# Tuning a nanobody against an Hpt domain

The target is an Hpt (histidine phosphotransfer) domain protein from Planctomycetota. The site is mostly helical, mixing hydrophobic and charged side chains with a stretch rich in small residues.

Target sequence: MNSAVAAKRVLVSQLLAEDADMRDIVEEFVAGLDARVAELRAAYDRLDWDNLAMFAHRLKGAGGSYGYPDIGRIGAALEADFRVRRGDNFGAAIAELDELVRAARAGLSVR

Starting nanobody: EVQLVESGGGVVQPGGSLRLSCVASRIGYDLNLVAWYRQTPGNQRDWLATIDAEGTKYYADSVKGRFTVSRDNAKNTVYLQMNSLRPEDTALYYCRDLAHKYWGQGTLVTVSS

The predicted pose of the binder on its target:
């Protein structure tokens, strides 16, 4: 049954799940995600394709390393688009990133 | 598949210093989030320090002030500088890219008179 629970999604870092010693590192990464989304938005407002591709590339790598593969997947898709100066999916990708950032924060409260 | 390879271990007197190096085994693999661990016989591996691709550094309380993690991206190498070494720092030292579950053979550090 479909419901309006998209805003209640919880994402637990795979890295944190495997190694509790990594909690502070994962928390700092999640705390910085809003700034990463903001720099993508600012670069997109300028149509700065080179910086957009670089920022998306960094998001791809960091998402995978900090144990958030869905964030890494969005980074990879955006990087591919930006390298060919395509931005059609930017709005949808940013909306999904905003949801994943919220979900990642919720996941930090789960043991 | 990628492994990280440690080097720079050896025998040193208490109070001495050593610098460990960590490199990737595969050409073209760029190190990202790299952590250092150590293990003494009969004990589990203890986390020591982590450095991310942008140079942000994290330390376990047990080594703060004595150990420094750093990186040289031009050489694709991560370092662990260990100062003021003590006999209890004697261990096998490992580095690991945190996206991977595999451990290498490590590099042995022995601190003794």
């Amino acid at each position: 049954m479909n419901s309006a629970v998209a805003a209640k999604r919880v994402l637990v870092s795979q890295l944190l799940a495997e190694d509790a010693d990594m909690r502070d590192i994962v928390e700092e990464f999640v705390a910085g995600l809003d700034a990463r989304v903001a720099e993508l938005r600012a670069a997109y407002d300028r149509l700065d394709w080179d910086n957009l591709a670089m920022f998306a590339h960094r998001l791809k790598g960091a998402g995978g390393s900090y144990g958030y593969p869905d964030i890494g997947r969005i980074g990879a898709a955006l990087e591919a688009d930006f390298r060919v100066r395509r931005g059609d999916n930017f709005g949808a990708a940013i909306a999904e990133l905003d949801e994943l950032v919220r979900a990642a924060r919720a996941g930090l409260s789960v043991r | 598949e990628v492994q990280l390879v440690e080097s720079g271990g050896g025998v040193v007197q208490p109070g001495g210093s050593l610098r460990l190096s960590c490199v990737a085994s595969r050409i073209g693999y760029d190190l990202n989030l790299v952590a250092w661990y150590r293990q003494t016989p009969g004990n589990q591996r203890d986390w020591l320090a982590t450095i991310d691709a942008e140079g942000t550094k994290y330390y376990a309380d047990s080594v703060k002030g004595r150990f420094t993690v750093s990186r040289d991206n031009a050489k694709n190498t991560v370092y662990l500088q260990m100062n003021s070494l003590r006999p209890e720092d004697t261990a096998l030292y490992y580095c690991r890219d945190l996206a991977h579950k595999y451990w290498g053979q490590g590099t042995l550090v022995t601190v003794s008179s």

Numbering runs sequentially along each chain, without an antibody scheme. All structures and binding changes here are computed, not measured.

At the start, the nanobody's framework meets target D19, D21 and M22. CDR1 lies by target S65 and Y66, CDR2 by I25, E28 and Y66, and CDR3 by L15, E18, M22 and S65. This design is the first lead, and every mutation is in the nanobody.

## Trial 1: Y58R

In CDR2, Y58 rests against target I25 and E28, hydrogen bonding to the latter. Y58R makes for an essentially unchanged binder in the prediction, so the current lead stays. Arginine keeps the I25 contact and forms a salt bridge with target D24, perhaps an even trade of polar partners.

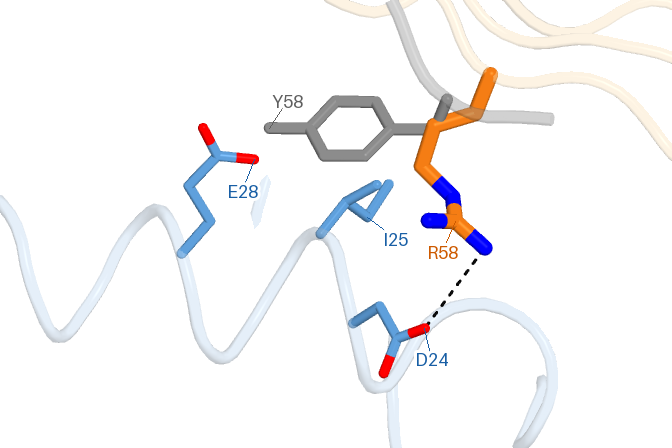
Y58R beside target D24, I25 and E28, with the old side chain gray, the new one orange and target residues blue. Each close-up shows one of several predicted models, with close polar atoms joined by dashes; the text follows the consensus of the predictions, so the two can differ.

## Trial 2: E54I

CDR2's E54 only grazes target R36 and R58. The E54I form is predicted to perform worse than the current lead. It has no reliable placement on the target; a hydrophobic side chain may suit these arginines poorly.

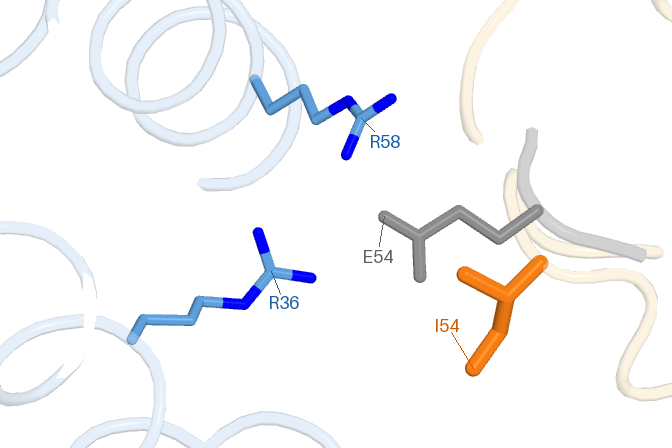
E54I with target R36 and R58.

## Trial 3: E54N, T56R, Y58E, K101L

E54 skirts the target arginines, T56 has no regular partner, Y58 meets target I25 and E28, and CDR3's K101 pairs with target E18. For predicted binding, this set is very harmful. No clear pose emerges, and no single mutation can be blamed.

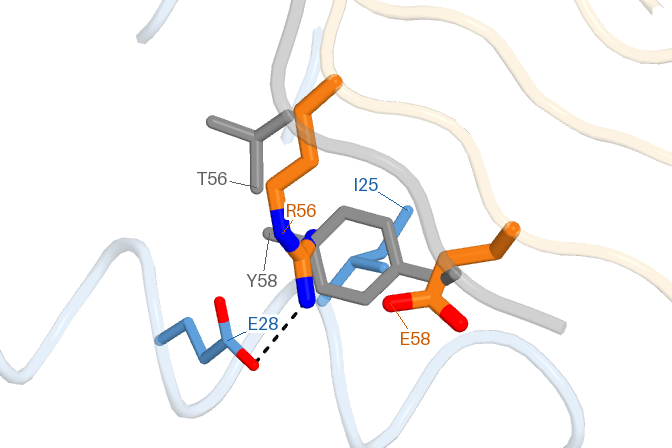
Y58E and T56R with target I25 and E28.

## Trial 4: L33I

CDR1's L33 sits against target S65 and Y66. L33I makes for a worse predicted binder. Its pose is uncertain, but branching closer to the backbone may spoil the fit.

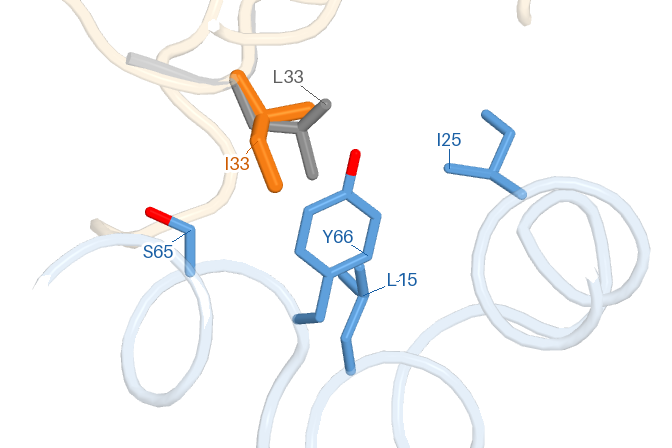
L33I, laid onto the earlier pose, with target L15, I25, S65 and Y66.

## Trial 5: N32I, T50L, E54D

CDR1's N32 hydrogen bonds to target S65, CDR2's T50 touches target I25, and E54 brushes the arginines. This form is expected to perform worse than the current lead. Its placement is unresolved, though isoleucine could not supply N32's side-chain hydrogen bond.

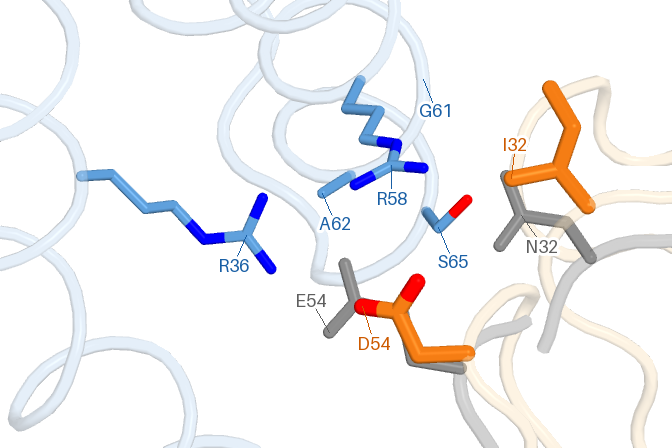
N32I and E54D with target R36, R58, G61, A62 and S65.

## Trial 6: T56R

T56, in CDR2, has no lasting contact with the target. For predicted binding, T56R is beneficial, and it joins the current lead. Arginine reaches target E28 to form a salt bridge. That apparently outweighs losing D52's hydrogen bond to target Y66 and K101's salt bridge to target E18.

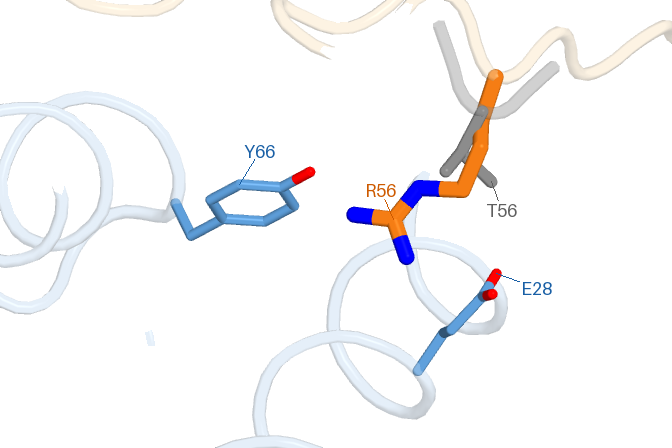
T56R with target E28 and Y66.

## Trial 7: A35M, R56H, Y58S, A99L

CDR1's A35 grazes target M22, R56 and Y58 bond to target E28, Y58 also touches target I25, and CDR3's A99 meets target S65. Together these mutations make for a far worse modelled binder. No dependable pose results; weakening the hold on E28 may contribute.

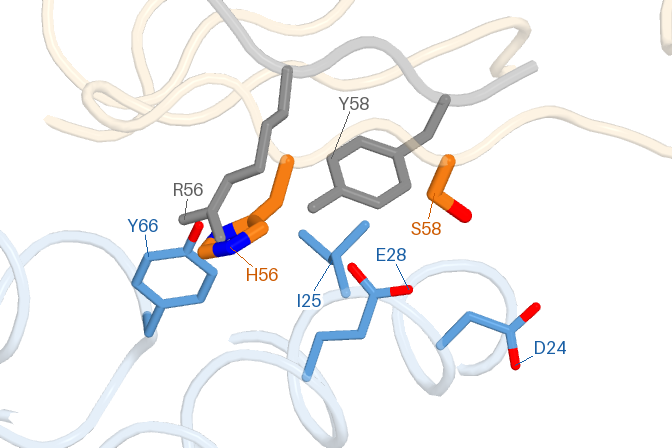
Y58S and R56H with target D24, I25, E28 and Y66.

## Trial 8: L98N

CDR3's L98 nestles against target L15 and M22. The L98N form is predicted to outperform the current lead, and replaces it. Asparagine keeps L15 and exchanges M22 for target S65, suggesting that a polar group suits this border between hydrophobic and polar surface.

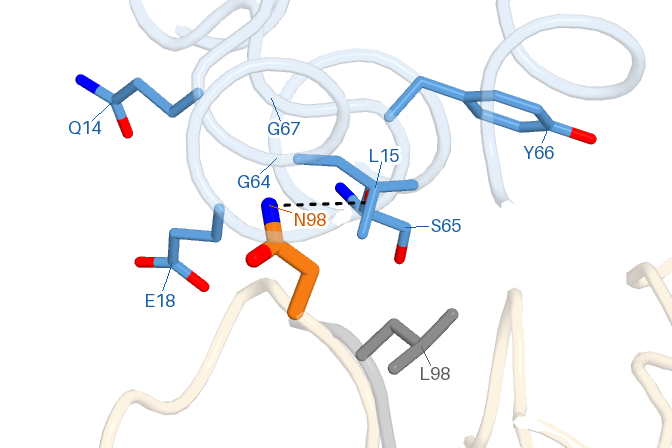
L98N with target Q14, L15, E18, G64, S65, Y66 and G67.

## Trial 9: R56P

R56 holds the salt bridge to target E28. For computed binding, R56P is harmful. Proline finds no partner, and the nanobody loses its contacts from L33 to target I25, D97 to S65 and A99 to G64. Gains from W47 to target I25 and D52 to Y66 evidently cannot compensate.

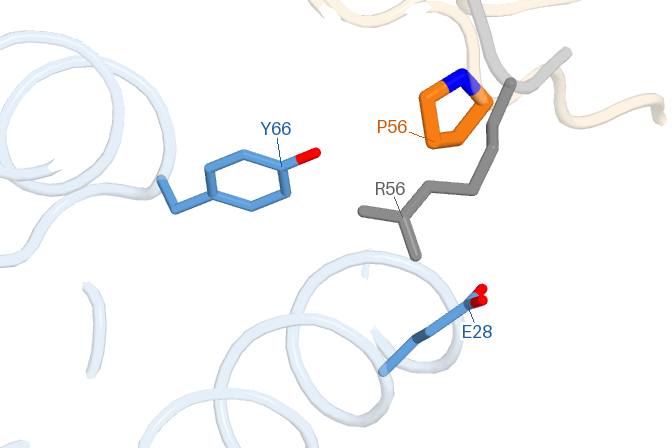
R56P with target E28 and Y66.

## Trial 10: A35M, E54Y, R96N, D97L

A35 and E54 lightly touch target M22 and R36, respectively. In CDR3, R96 pairs with target E18 and D97 hydrogen bonds to target S65. The combination makes for a far worse predicted binder. The pose is unclear, and removing CDR3's polar anchors is a plausible cause.

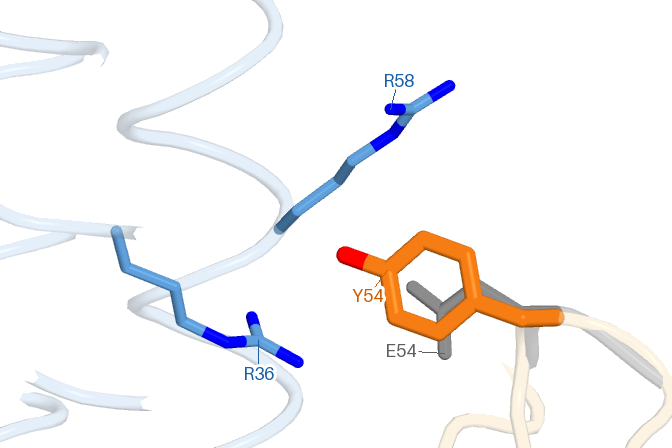
E54Y, laid onto the earlier pose, with target R36 and R58.

## Trial 11: D30E, Y58W, A99K, H100Y

CDR1's D30 just reaches target H57, Y58 meets target I25 and E28, A99 lies against target G64, and CDR3's H100 has no steady partner. This form is predicted to perform far better than the current lead, and all four mutations carry forward.

The longer E30 hydrogen bonds to H57. W58 keeps only I25, K99 stays against G64, and Y100 remains unengaged. N98 also gains a hydrogen bond to the target's G64 backbone. The new bonds may help, but the credit belongs to the group.

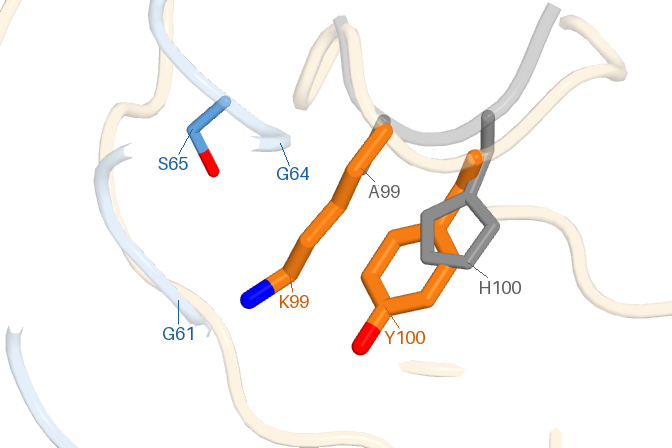
A99K and H100Y with target G61, G64 and S65.

## Trial 12: D52N

CDR2's D52 now makes only faint contact with target Y66. For predicted binding, D52N is harmful. The nanobody adopts a different pose, with N52 hydrogen bonding to target D21, so the loss may reflect the whole rearrangement.

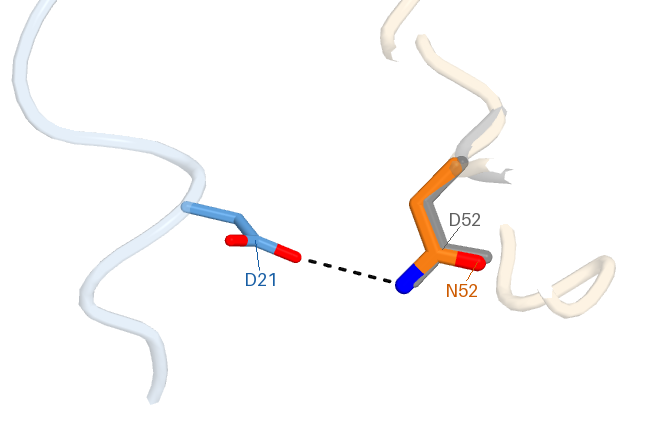
D52N with target D21, the old binder laid onto the new pose.

## Trial 13: R56T, W58Y, N98L, K99A

R56 pairs with target E28, W58 covers I25, N98 meets L15, S65 and G64, and K99 also lies on G64. Restoring their starting residues makes for a far worse predicted binder.

Y58 regains target E28 and L98 regains M22, but the R56 bridge and N98's hydrogen bond vanish. A99 hardly reaches the target, L33 leaves target I25, and D97 loses its bond to S65. E30 and Y100 seem unable to sustain the gains alone.

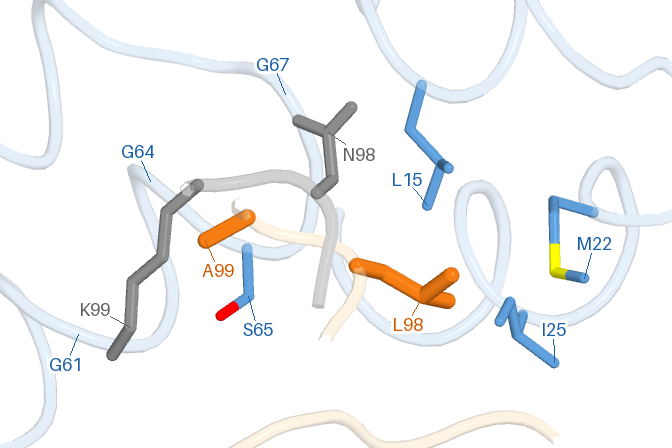
N98L and K99A with target L15, M22, I25, G61, G64, S65 and G67.

## Trial 14: N32Q, A35Y, R56K, W58Y

N32 sits against target G61 and S65, A35 brushes M22, R56 pairs with E28, and W58 touches I25. This form is expected to perform far worse than the current lead. It settles into no trustworthy pose. Three swaps are conservative, while tyrosine at 35 adds considerable bulk and might crowd the interface.

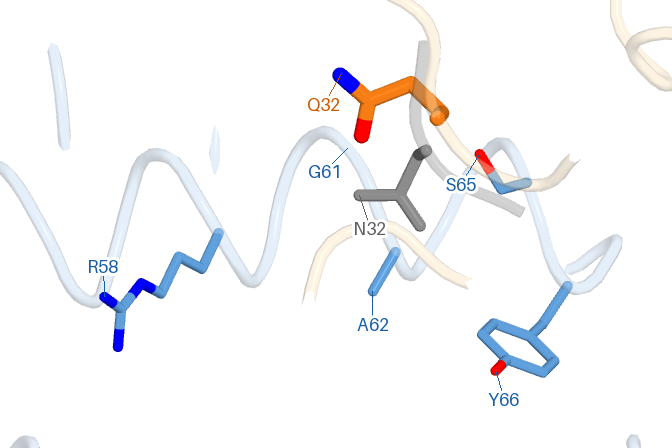
N32Q with target R58, G61, A62, S65 and Y66.

## Trial 15: E30D, A35E, T50Y, N98G

E30 bonds to target H57, A35 borders M22, T50 meets I25, and N98 touches L15 and S65 while bonding to G64. For modelled binding, this set is very harmful. With the placement uncertain, lost hydrogen bonds and added bulk are both possible explanations.

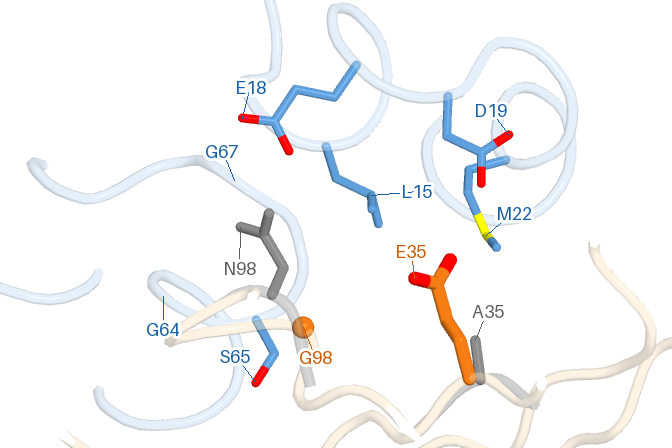
N98G and A35E, laid onto the earlier pose, with target L15, E18, D19, M22, G64, S65 and G67.

## Trial 16: K99G

K99 lies against target G64. K99G makes for a far worse predicted binder. Glycine loses that contact, although D52 gains a hydrogen bond to target Y66 and E54 a salt bridge to target R36. Position 99 probably needs a side chain to cover G64, and glycine may also loosen CDR3.

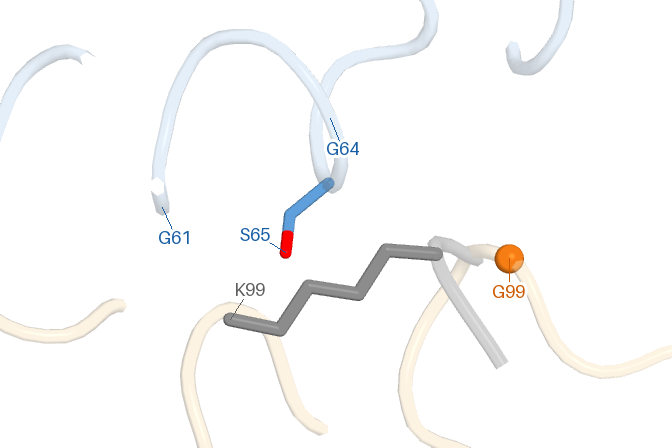
K99G with target G61, G64 and S65.

## Trial 17: D52N, K57T, K101G

D52 grazes target Y66, while CDR2's K57 and CDR3's K101 have no consistent partners. This form is predicted to perform better than the current lead, and takes its place. N52 hydrogen bonds to Y66; T57 and G101 remain unengaged. Since D52N alone fared worse, the accompanying mutations seem to matter, though their contacts do not show why.

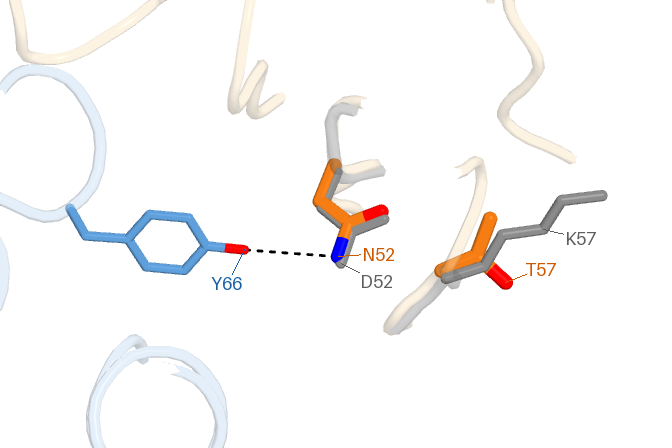
D52N and K57T with target Y66.

## Trial 18: L33V, N52S, R96Q, D97S

L33 touches target I25, S65 and Y66, N52 bonds to Y66, R96 pairs with E18, and D97 bonds to S65. For predicted binding, these mutations are very harmful. No convincing pose remains, perhaps because all four side chains get shorter and two lose their charge.

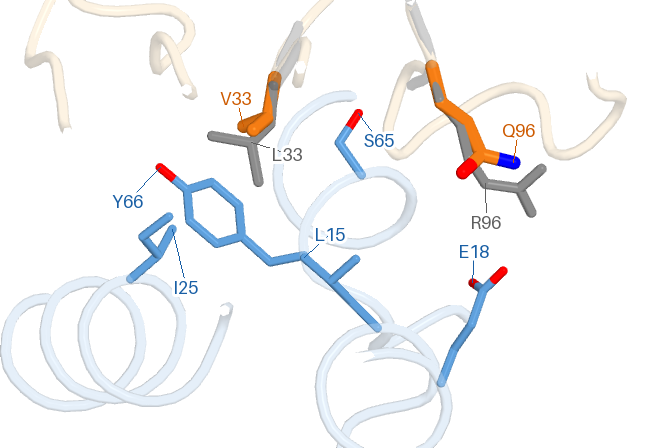
L33V and R96Q, laid onto the earlier pose, with target L15, E18, I25, S65 and Y66.

## Trial 19: N32M

N32 fits against target G61 and S65. N32M makes for a worse computed binder. Methionine keeps G61 but loses S65, suggesting that a compact polar residue fits here more comfortably.

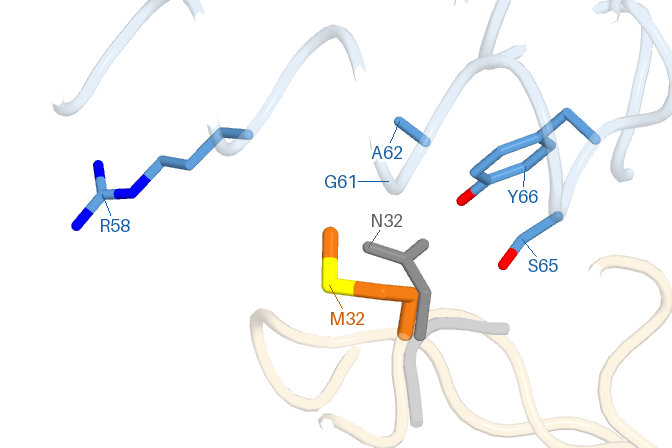
N32M with target R58, G61, A62, S65 and Y66.

## What this target wants

The best design comes from trial 17, with a confidently modelled interface and far better predicted binding than the start. It carries D30E, D52N, T56R, K57T, Y58W, L98N, A99K, H100Y and K101G.

Final nanobody: EVQLVESGGGVVQPGGSLRLSCVASRIGYELNLVAWYRQTPGNQRDWLATINAEGRTWYADSVKGRFTVSRDNAKNTVYLQMNSLRPEDTALYYCRDNKYGYWGQGTLVTVSS

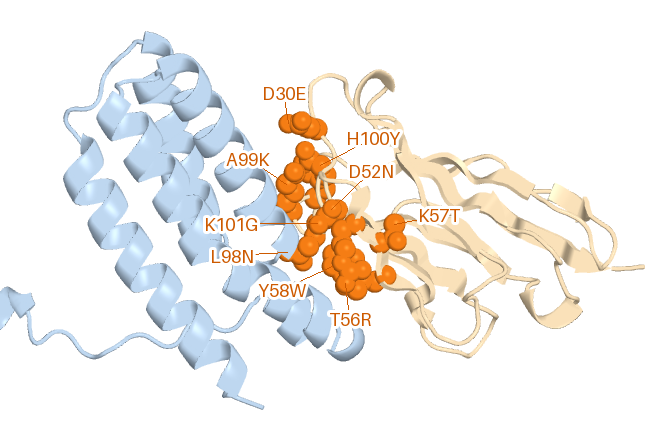
The final complex, with the target pale blue, the nanobody pale orange and side chains that differ from the start as orange spheres.

The predictions favor arginine at nanobody position 56, facing target E28, and a CDR3 fitted around target G64 and S65. There, polar N98 bonds to the G64 backbone, while K99 covers G64 and, like D97, hydrogen bonds to S65. Single mutations support the choices at 56, 98 and 99.

In CDR1, they favor a small polar residue at 32 and leucine at 33, which joins T50 and W58 around target I25. Nanobody E30, N52 and R96 supply polar partners for target H57, Y66 and E18, though N52's benefit depends on context. Framework residues Y37 and W47, never varied, meet target D19, D21 and M22.

The predictions disfavor isoleucine at 33 or 54, methionine at 32, proline at 56 and glycine at 99. Enlarging A35 or replacing R96 and D97 also looks risky, although those changes were only tried in groups.